# Side-chain changes in a minibinder against an MmcQ-like protein

The target was an MmcQ-like protein from the Bacteroidota/Chlorobiota group: MNIEELREFCLSLKASEESFPFDDNILVFSVKGKMFCLVNITKYEFINIKCDPEEAVELREQYAEVTPGWHMNKKHWNSVQINGKISDKLLRKWIFNSYELVVKRLPKKVQEELF

The starting design was a helical minibinder of 71 residues: QKEEEEIEAMIEKMSNRRLINLLRFFKSQDDPESFAMYKELIKKVLRKRRASGSADEETEAALENLKEFDQ

Modelled complex:
């Protein structure tokens, strides 16, 4: 998955927005101001995604490409290498799961507005 | 830690205004551990700017704005 494909998929998610809250190198995808995916677009080596804490530990054990979220809360975030070993289908699944985790924590009224 | 030094190096390049906006961004993320870490690193950077003798009204204003995040 190249950066253009990543960006297109993240922005296809309902109410997803992109921003650069750190610097011009770190692209952040958010829903209603809550981030769900971060990537360094200059280096493009890995993405940061949110994950259920128990599943996050399991994925790190199962995939060498999955590590505790770099520069992020290690309980809730994983880093996933973009080196061809993790399939595009699996990356999209994990990004979508991150988006869903963020959406589920939004106020119910806000969630209803997204439909 | 080595990771915190990398984050500090990144934020040292940011303007005072961007540092405050970044901290507001993290406050909104429902992640108090990340907020606390970035808050301390941003404080460190702003205090270094003040101590270097390059302190100006903008740096003092940024340090004053940080107080909104203490309570």
């Amino acid at each position: 998955m190249n950066i253009e494909e990543l960006r297109e998929f993240c922005l296809s998610l309902k109410a997803s927005e992109e921003s650069f809250p750190f610097d011009d190198n770190i692209l952040v995808f958010s829903v209603k101001g809550k981030m769900f995916c971060l990537v360094n677009i200059t280096k493009y080596e890995f993405i940061n995604i949110k994950c259920d804490p128990e599943e996050a530990v399991e994925l790190r054990e199962q995939y060498a490409e999955v590590t505790p979220g770099w520069h992020m809360n290690k309980k809730h975030w994983n880093s996933v290498q973009i080196n061809g070993k993790i399939s595009d289908k699996l990356l999209r699944k994990w990004i979508f799961n991150s988006y869903e985790l963020v959406v589920k924590r939004l106020p119910k009224k806000v969630q209803e507005e997204l439909f | 830690q080595k990771e915190e030094e990398e984050i500090e190096a990144m934020i040292e390049k940011m303007s005072n205004r961007r540092l405050i906006n970044l901290l507001r961004f993290f406050k909104s993320q429902d992640d108090p551990e990340s907020f606390a870490m970035y808050k301390e690193l941003i404080k460190k950077v702003l205090r270094k700017r003040r101590a270097s003798g390059s302190a100006d009204e903008e740096t003092e204003a940024a340090l004053e704005n940080l107080k909104e995040f203490d309570q």

The site lay largely on three stretches of the target. One loop presented hydrophobic F20, P21 and F22 beside acidic D23 and D24. A second stretch ran from G33 into a strand carrying K34 and M35, and another loop supplied W70, H71, N73 and K74. The binder's first helix faced target W70, H71 and F22, while its second reached from the F22 loop to M35.

All structures and binding effects described here were predicted by a model, and none was measured experimentally. Each step altered the current lead, the best design up to that point, and was judged against it.

Step 1. Changing M to V at position 10, in the first helix, was predicted to impair binding. Methionine had rested against target F22, whereas valine only grazed target D23. The shorter, branched side chain probably could not reach the aromatic ring. The starting design remained the current lead.

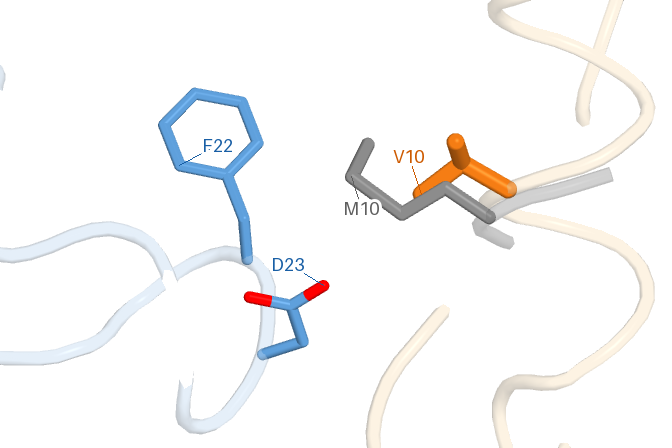
M to V at position 10, with the old side chain in gray, the new one in orange and target F22 and D23 in blue. Here and below, any dashes link polar atoms that lie close in one sampled model; only those that persist from model to model count as bonds in the text.

Step 2. With E to T at position 33, in the third helix, predicted binding was essentially unchanged. Both side chains merely brushed target N73, so there was apparently little to lose or gain. The change was not kept.

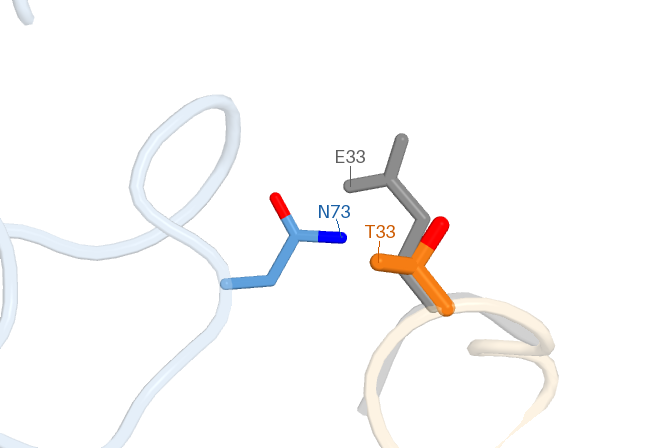
E to T at position 33, beside target N73.

Step 3. The change of F to A at position 25, in the second helix, was computed to be about neutral. Phenylalanine had lain against target P21 and M35, while alanine scarcely reached P21 and G33. Binder F26 gained contact with target M72, and binder Q29 met target K34 but lost its hydrogen bond to the G33 backbone. These adjustments may have offset the missing ring. The current lead retained F25.

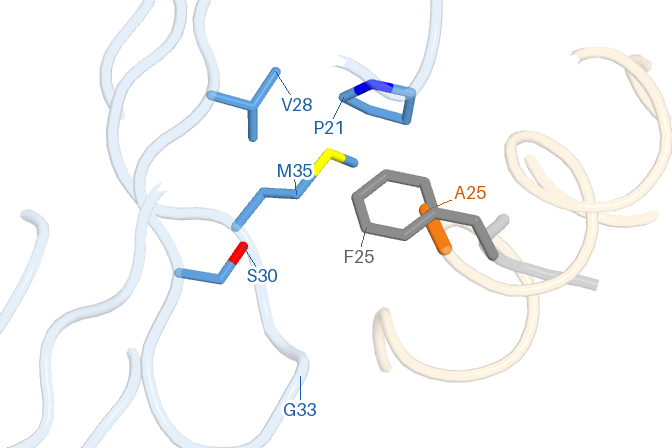
F to A at position 25, with target P21, V28, S30, G33 and M35.

Step 4. On changing Y to F at position 38, in the third helix, the modelled interface deteriorated. The ring still met target F22, but without the hydroxyl it could not hydrogen-bond to the backbone of target H71. That suggested a useful role for the hydroxyl in this design, and tyrosine stayed.

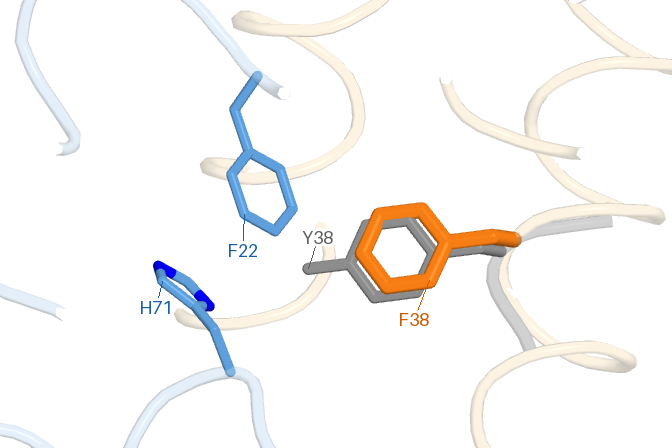
Y to F at position 38, with target F22 and H71.

Step 5. Changing I to L at position 11, in the first helix, was predicted to improve binding. Neither residue made lasting contact with the target, so the contacts did not explain the gain. Leucine generally suits helices better than isoleucine and may have steadied the binder's fold. This variant became the current lead.

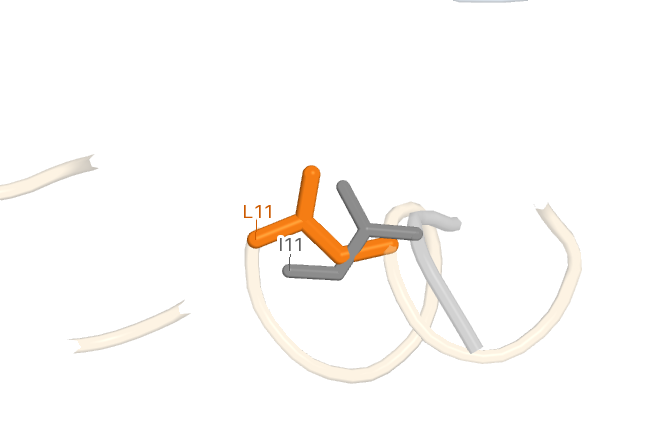
I to L at position 11, with no target residue near enough to be drawn.

Step 6. The change of Y to E at position 38 was computed to be strongly unfavorable. Glutamate touched and hydrogen-bonded to target H71, but gave up tyrosine's contact with target F22. Binder I7 also left H71, and binder E3 lost its salt bridge to target K74. New contacts, including one from binder D31 to target W77, evidently did not compensate. Since phenylalanine had cost less here, the aromatic ring probably mattered in its own right. The change was discarded.

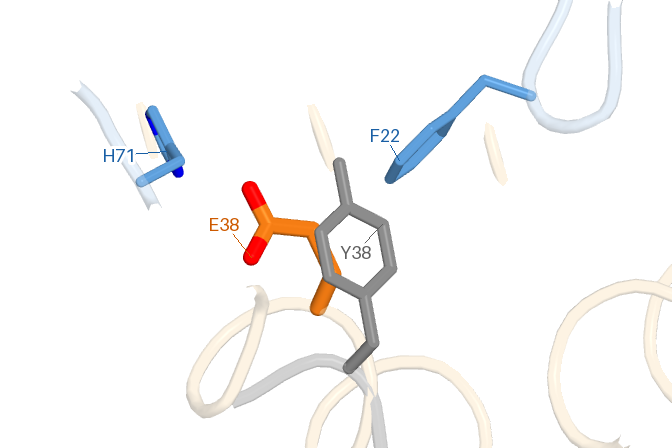
Y to E at position 38, with the old binder laid onto the new pose beside target F22 and H71.

Step 7. After a change of D to S at position 31, in the loop following the second helix, the modelled interface deteriorated sharply. Aspartate had sat against target N73 and hydrogen-bonded to it, while serine made only glancing contact. The carboxylate's reach and geometry probably suited the asparagine amide better than a short hydroxyl did. D31 was retained.

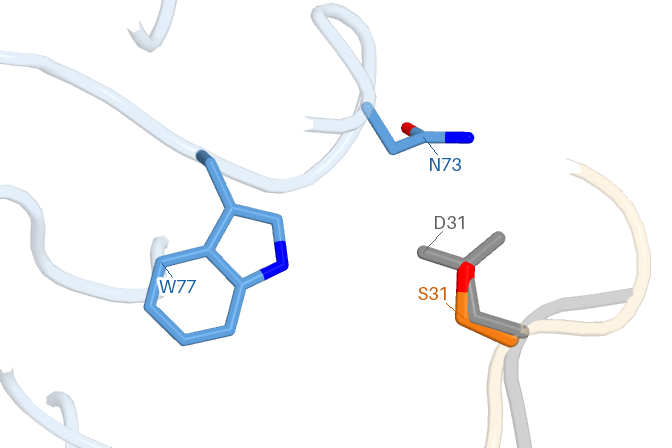
D to S at position 31, with target N73 and W77.

Step 8. With S to M at position 28, late in the second helix, the modelled interface improved. The residue kept its backbone hydrogen bond to target K34, and the longer side chain now lay against target G33. Glycine leaves the main chain accessible, and covering it may have helped. Elsewhere, binder E6 gained a hydrogen bond to target H71 and binder Q29 met target K34, although binder Y38 lost its bond to the H71 backbone. The current lead now carried L11 and M28.

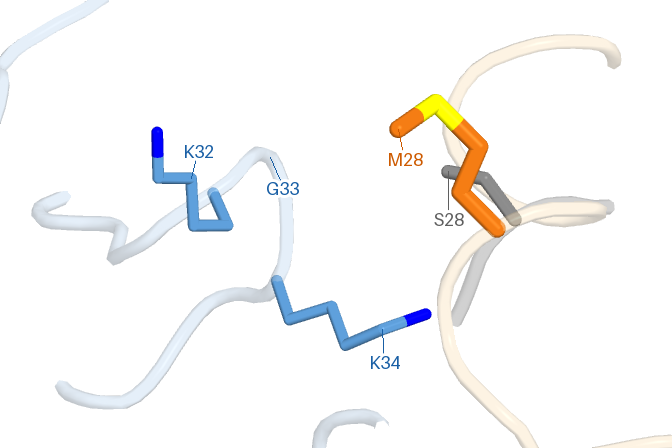
S to M at position 28, with target K32, G33 and K34.

Step 9. Changing A to E at position 62, in the fourth helix, made no appreciable difference to predicted binding. Neither residue engaged the target steadily, which probably explained why the added charge mattered so little. Alanine stayed.

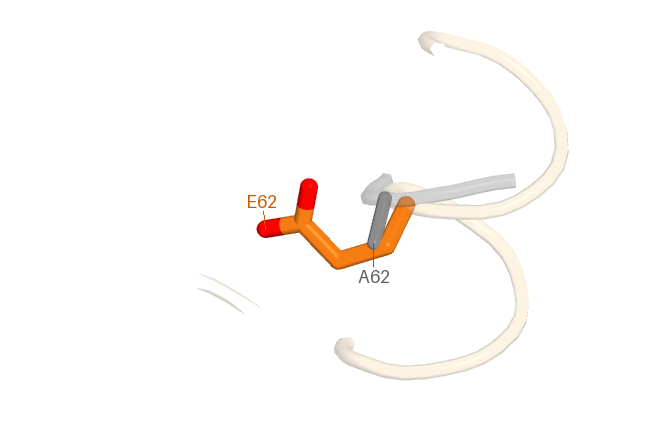
A to E at position 62, with no target residue close enough to show.

Step 10. The change of E to D at position 3, in the first helix, was computed to be roughly neutral. The shorter acid lost the hydrogen bond to the backbone of target H71, but still touched that residue and formed the salt bridge with target K74. Binder E6 also settled against H71. Preserving the charge pair may have been sufficient, but the change was not carried forward.

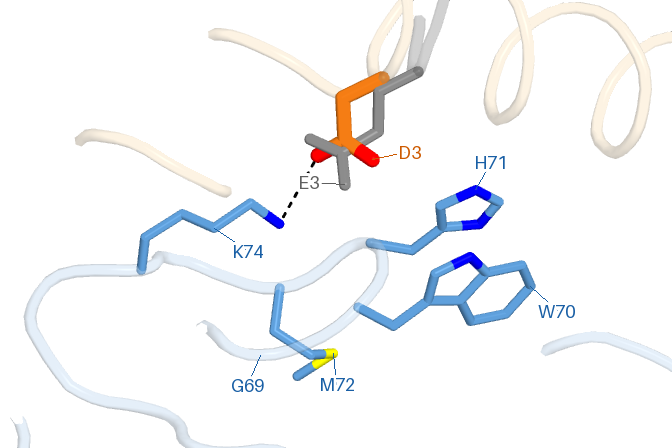
E to D at position 3, with target G69, W70, H71, M72 and K74.

Step 11. Changing D to T at position 30, in the loop after the second helix, was predicted to impair binding severely. In the current lead, aspartate formed a salt bridge with target K34. Threonine instead leaned on target K34 and R105 and hydrogen-bonded to K50, while binder F26 lost contact with target M35. This basic patch seemed to prefer a negative charge to the new neutral contacts. D30 was kept.

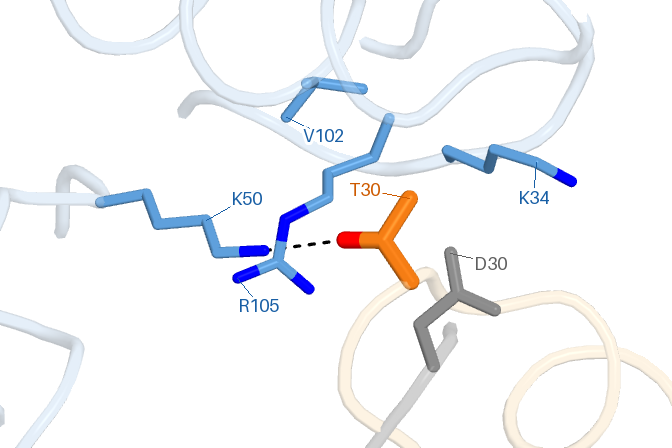
D to T at position 30, with target K34, K50, V102 and R105.

Step 12. With E to D at position 58, in the fourth helix, the modelled interface was about as good as before. The charge was conserved and neither acid had a persistent partner on the target. The current lead stood.

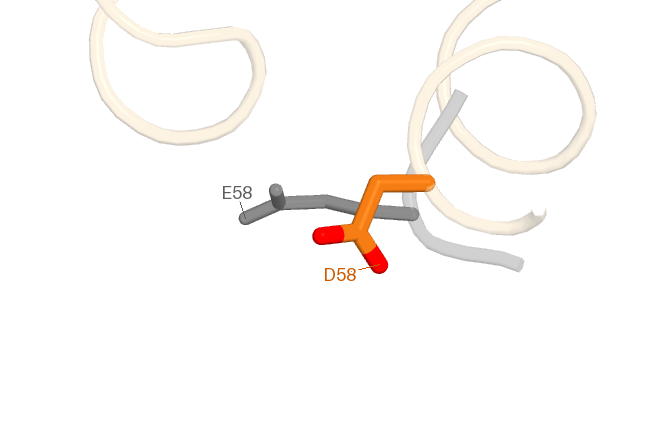
E to D at position 58, with no target residue within drawing distance.

Step 13. Together, E to F at position 6 and R to V at position 18 were computed to be highly unfavorable. In the first helix, phenylalanine kept the contact with target W70 but lost the hydrogen bond to H71. In the second, arginine had hydrogen-bonded to the backbone of target F20, touched D23 and formed a salt bridge with D24, whereas valine only skimmed P21 and F22. Binder M10 and F26 also lost their respective contacts with target F22 and M35. Removing a long cation from an acidic loop was a plausible cause, but neither change was tested alone. Both were dropped.

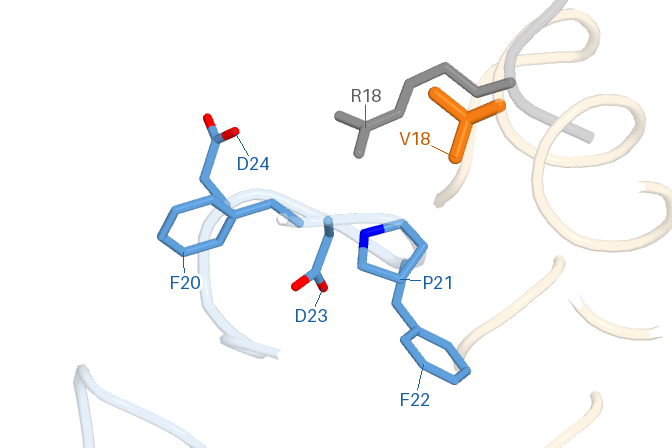
R to V at position 18, with target F20, P21, F22, D23 and D24.

Step 14. When E to Y at position 3 was combined with L to V at position 22, the modelled interface deteriorated greatly. Tyrosine lay against target H71 and K74 and hydrogen-bonded to the M72 backbone, but could not preserve the K74 salt bridge as aspartate had. Valine, in the second helix, reached target F22 but no longer P21. Binder R18 also lost its salt bridge to target D24, and binder M10 left target F22. The lost charge, the smaller hydrophobic side chain or both could have been responsible, and neither change was kept.

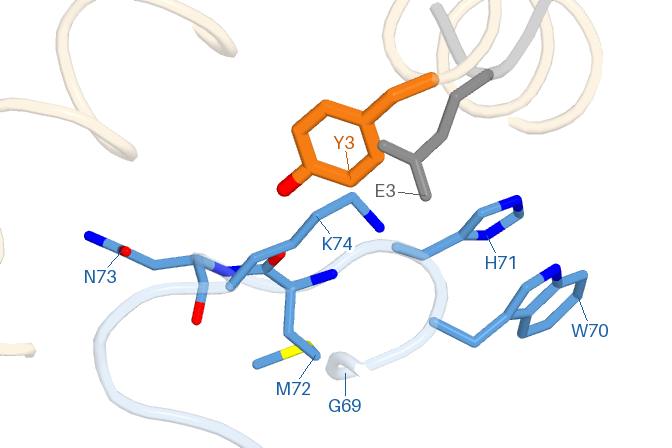
E to Y at position 3, with target G69, W70, H71, M72, N73 and K74.

Step 15. Pairing M to I at position 10 with D to N at position 30 was predicted to impair binding substantially. Isoleucine lost methionine's contact with target F22 and only brushed H71. Asparagine, similar in shape to aspartate but uncharged, reduced the salt bridge with target K34 to a faint contact. The bridge from binder R18 to target D24 disappeared too. The result agreed with steps 1 and 11, although each change's share could not be separated. The pair was set aside.

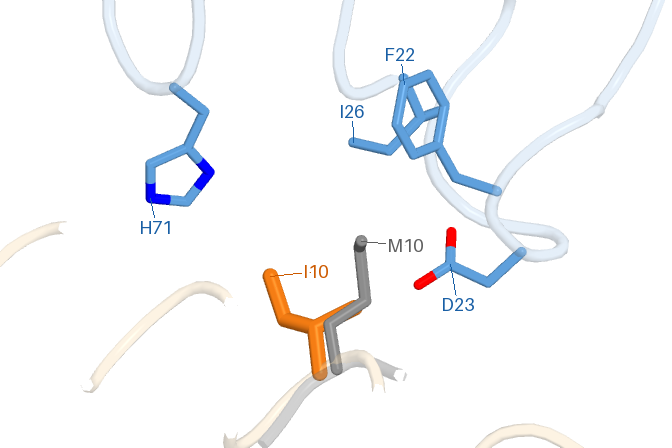
M to I at position 10, with target F22, D23, I26 and H71.

Step 16. The change of Q to F at position 29, at the end of the second helix, was computed to be very unfavorable. Glutamine had hydrogen-bonded to the backbone of target G33 and M35 while resting against K34 and M35. The variant could not be placed reliably on the target, so its contacts were unknown. A bulky ring presumably could not stand in for an amide bonded to the main chain. Q29 stayed.

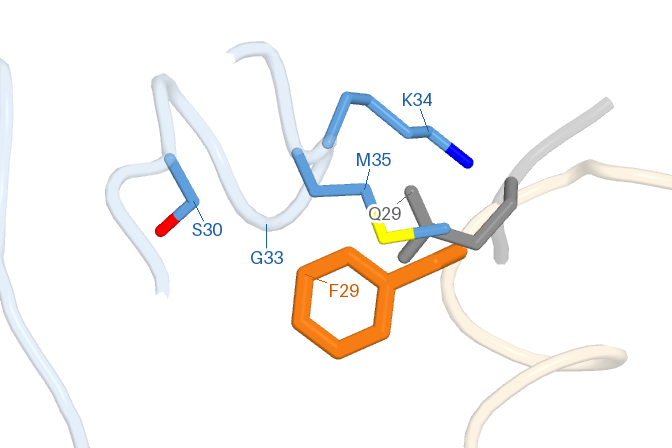
Q to F at position 29, with target S30, G33, K34 and M35.

Step 17. Changing D to Q at position 31 was predicted to impair binding markedly. Glutamine hydrogen-bonded to target W77 in place of N73, and binder F26 lost contact with target M35. With both a smaller and a longer neutral residue faring poorly, this position appeared to need aspartate's length, its charge or both. The current lead was unchanged.

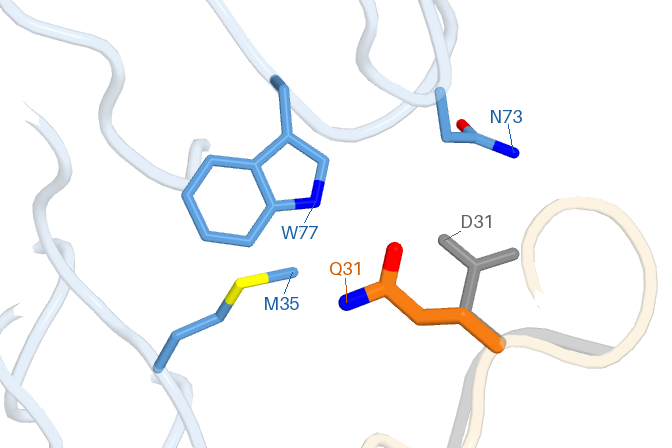
D to Q at position 31, with target M35, N73 and W77.

Step 18. With Q to S at position 1 and F to M at position 26, the modelled interface improved. Position 1, at the binder's tip, had no stable target contact before or after. In the second helix, methionine preserved phenylalanine's contacts with target F22 and M35. Binder M10 gained contact with target D23, binder F25 met target F22, and binder R18 hydrogen-bonded to the F22 backbone, while binder M28 left target G33. A flexible side chain may have let its neighbors settle more closely, but neither change could be credited alone. Both were carried forward.

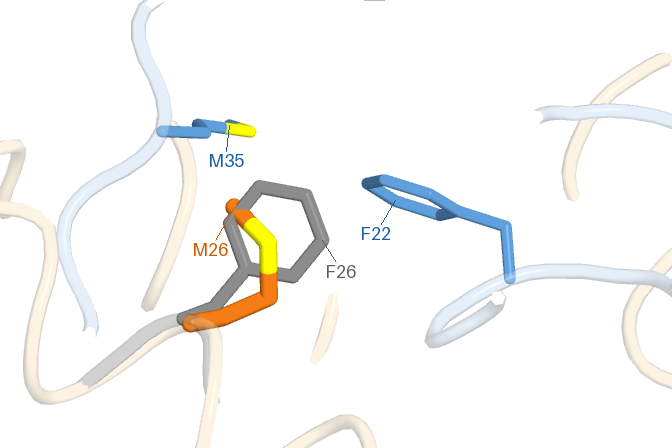
F to M at position 26, with target F22 and M35.

The best design overall came from step 18 and differed from the start by S1, L11, M26 and M28. Its interface was modelled with confidence, and its predicted binding was far better than that of the starting design.

Its sequence was: SKEEEEIEAMLEKMSNRRLINLLRFMKMQDDPESFAMYKELIKKVLRKRRASGSADEETEAALENLKEFDQ

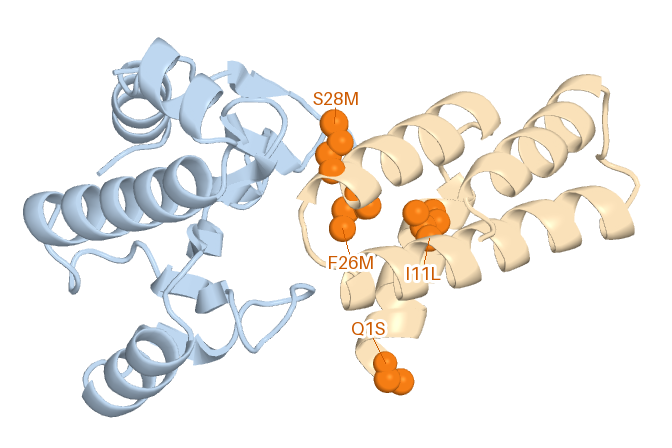
The whole final complex, with the target in pale blue, the binder in pale orange and the side chains that differ from the start as orange spheres.

Taken together, the predictions favored a binder that surrounded target P21, F22 and M35 with hydrophobic side chains, here M10, M14, L22, F25, M26 and Y38. Binder position 10 did best with a long, unbranched methionine and position 38 with tyrosine, although the tyrosine's hydrogen bond was absent from the final model. The ring at position 25 was dispensable when tested. Leucine at 11 and methionine at 28 were each favored, and methionine at 26 was favored in company with serine at 1.

Around that hydrophobic center, the predictions favored closely matched polar groups on the binder: glutamine at 29 for the backbone of target G33 and M35, aspartate at 30 for target K34, and aspartate at 31 for target N73. On the less direct evidence of paired changes, they also supported arginine at 18 for target D24 and an acid at 3 for target K74, where either acid served. They argued against short, branched residues at 10, an acid in place of the ring at 38, an aromatic ring at 29, and neutral replacements at 30 or 31, even those that made new contacts.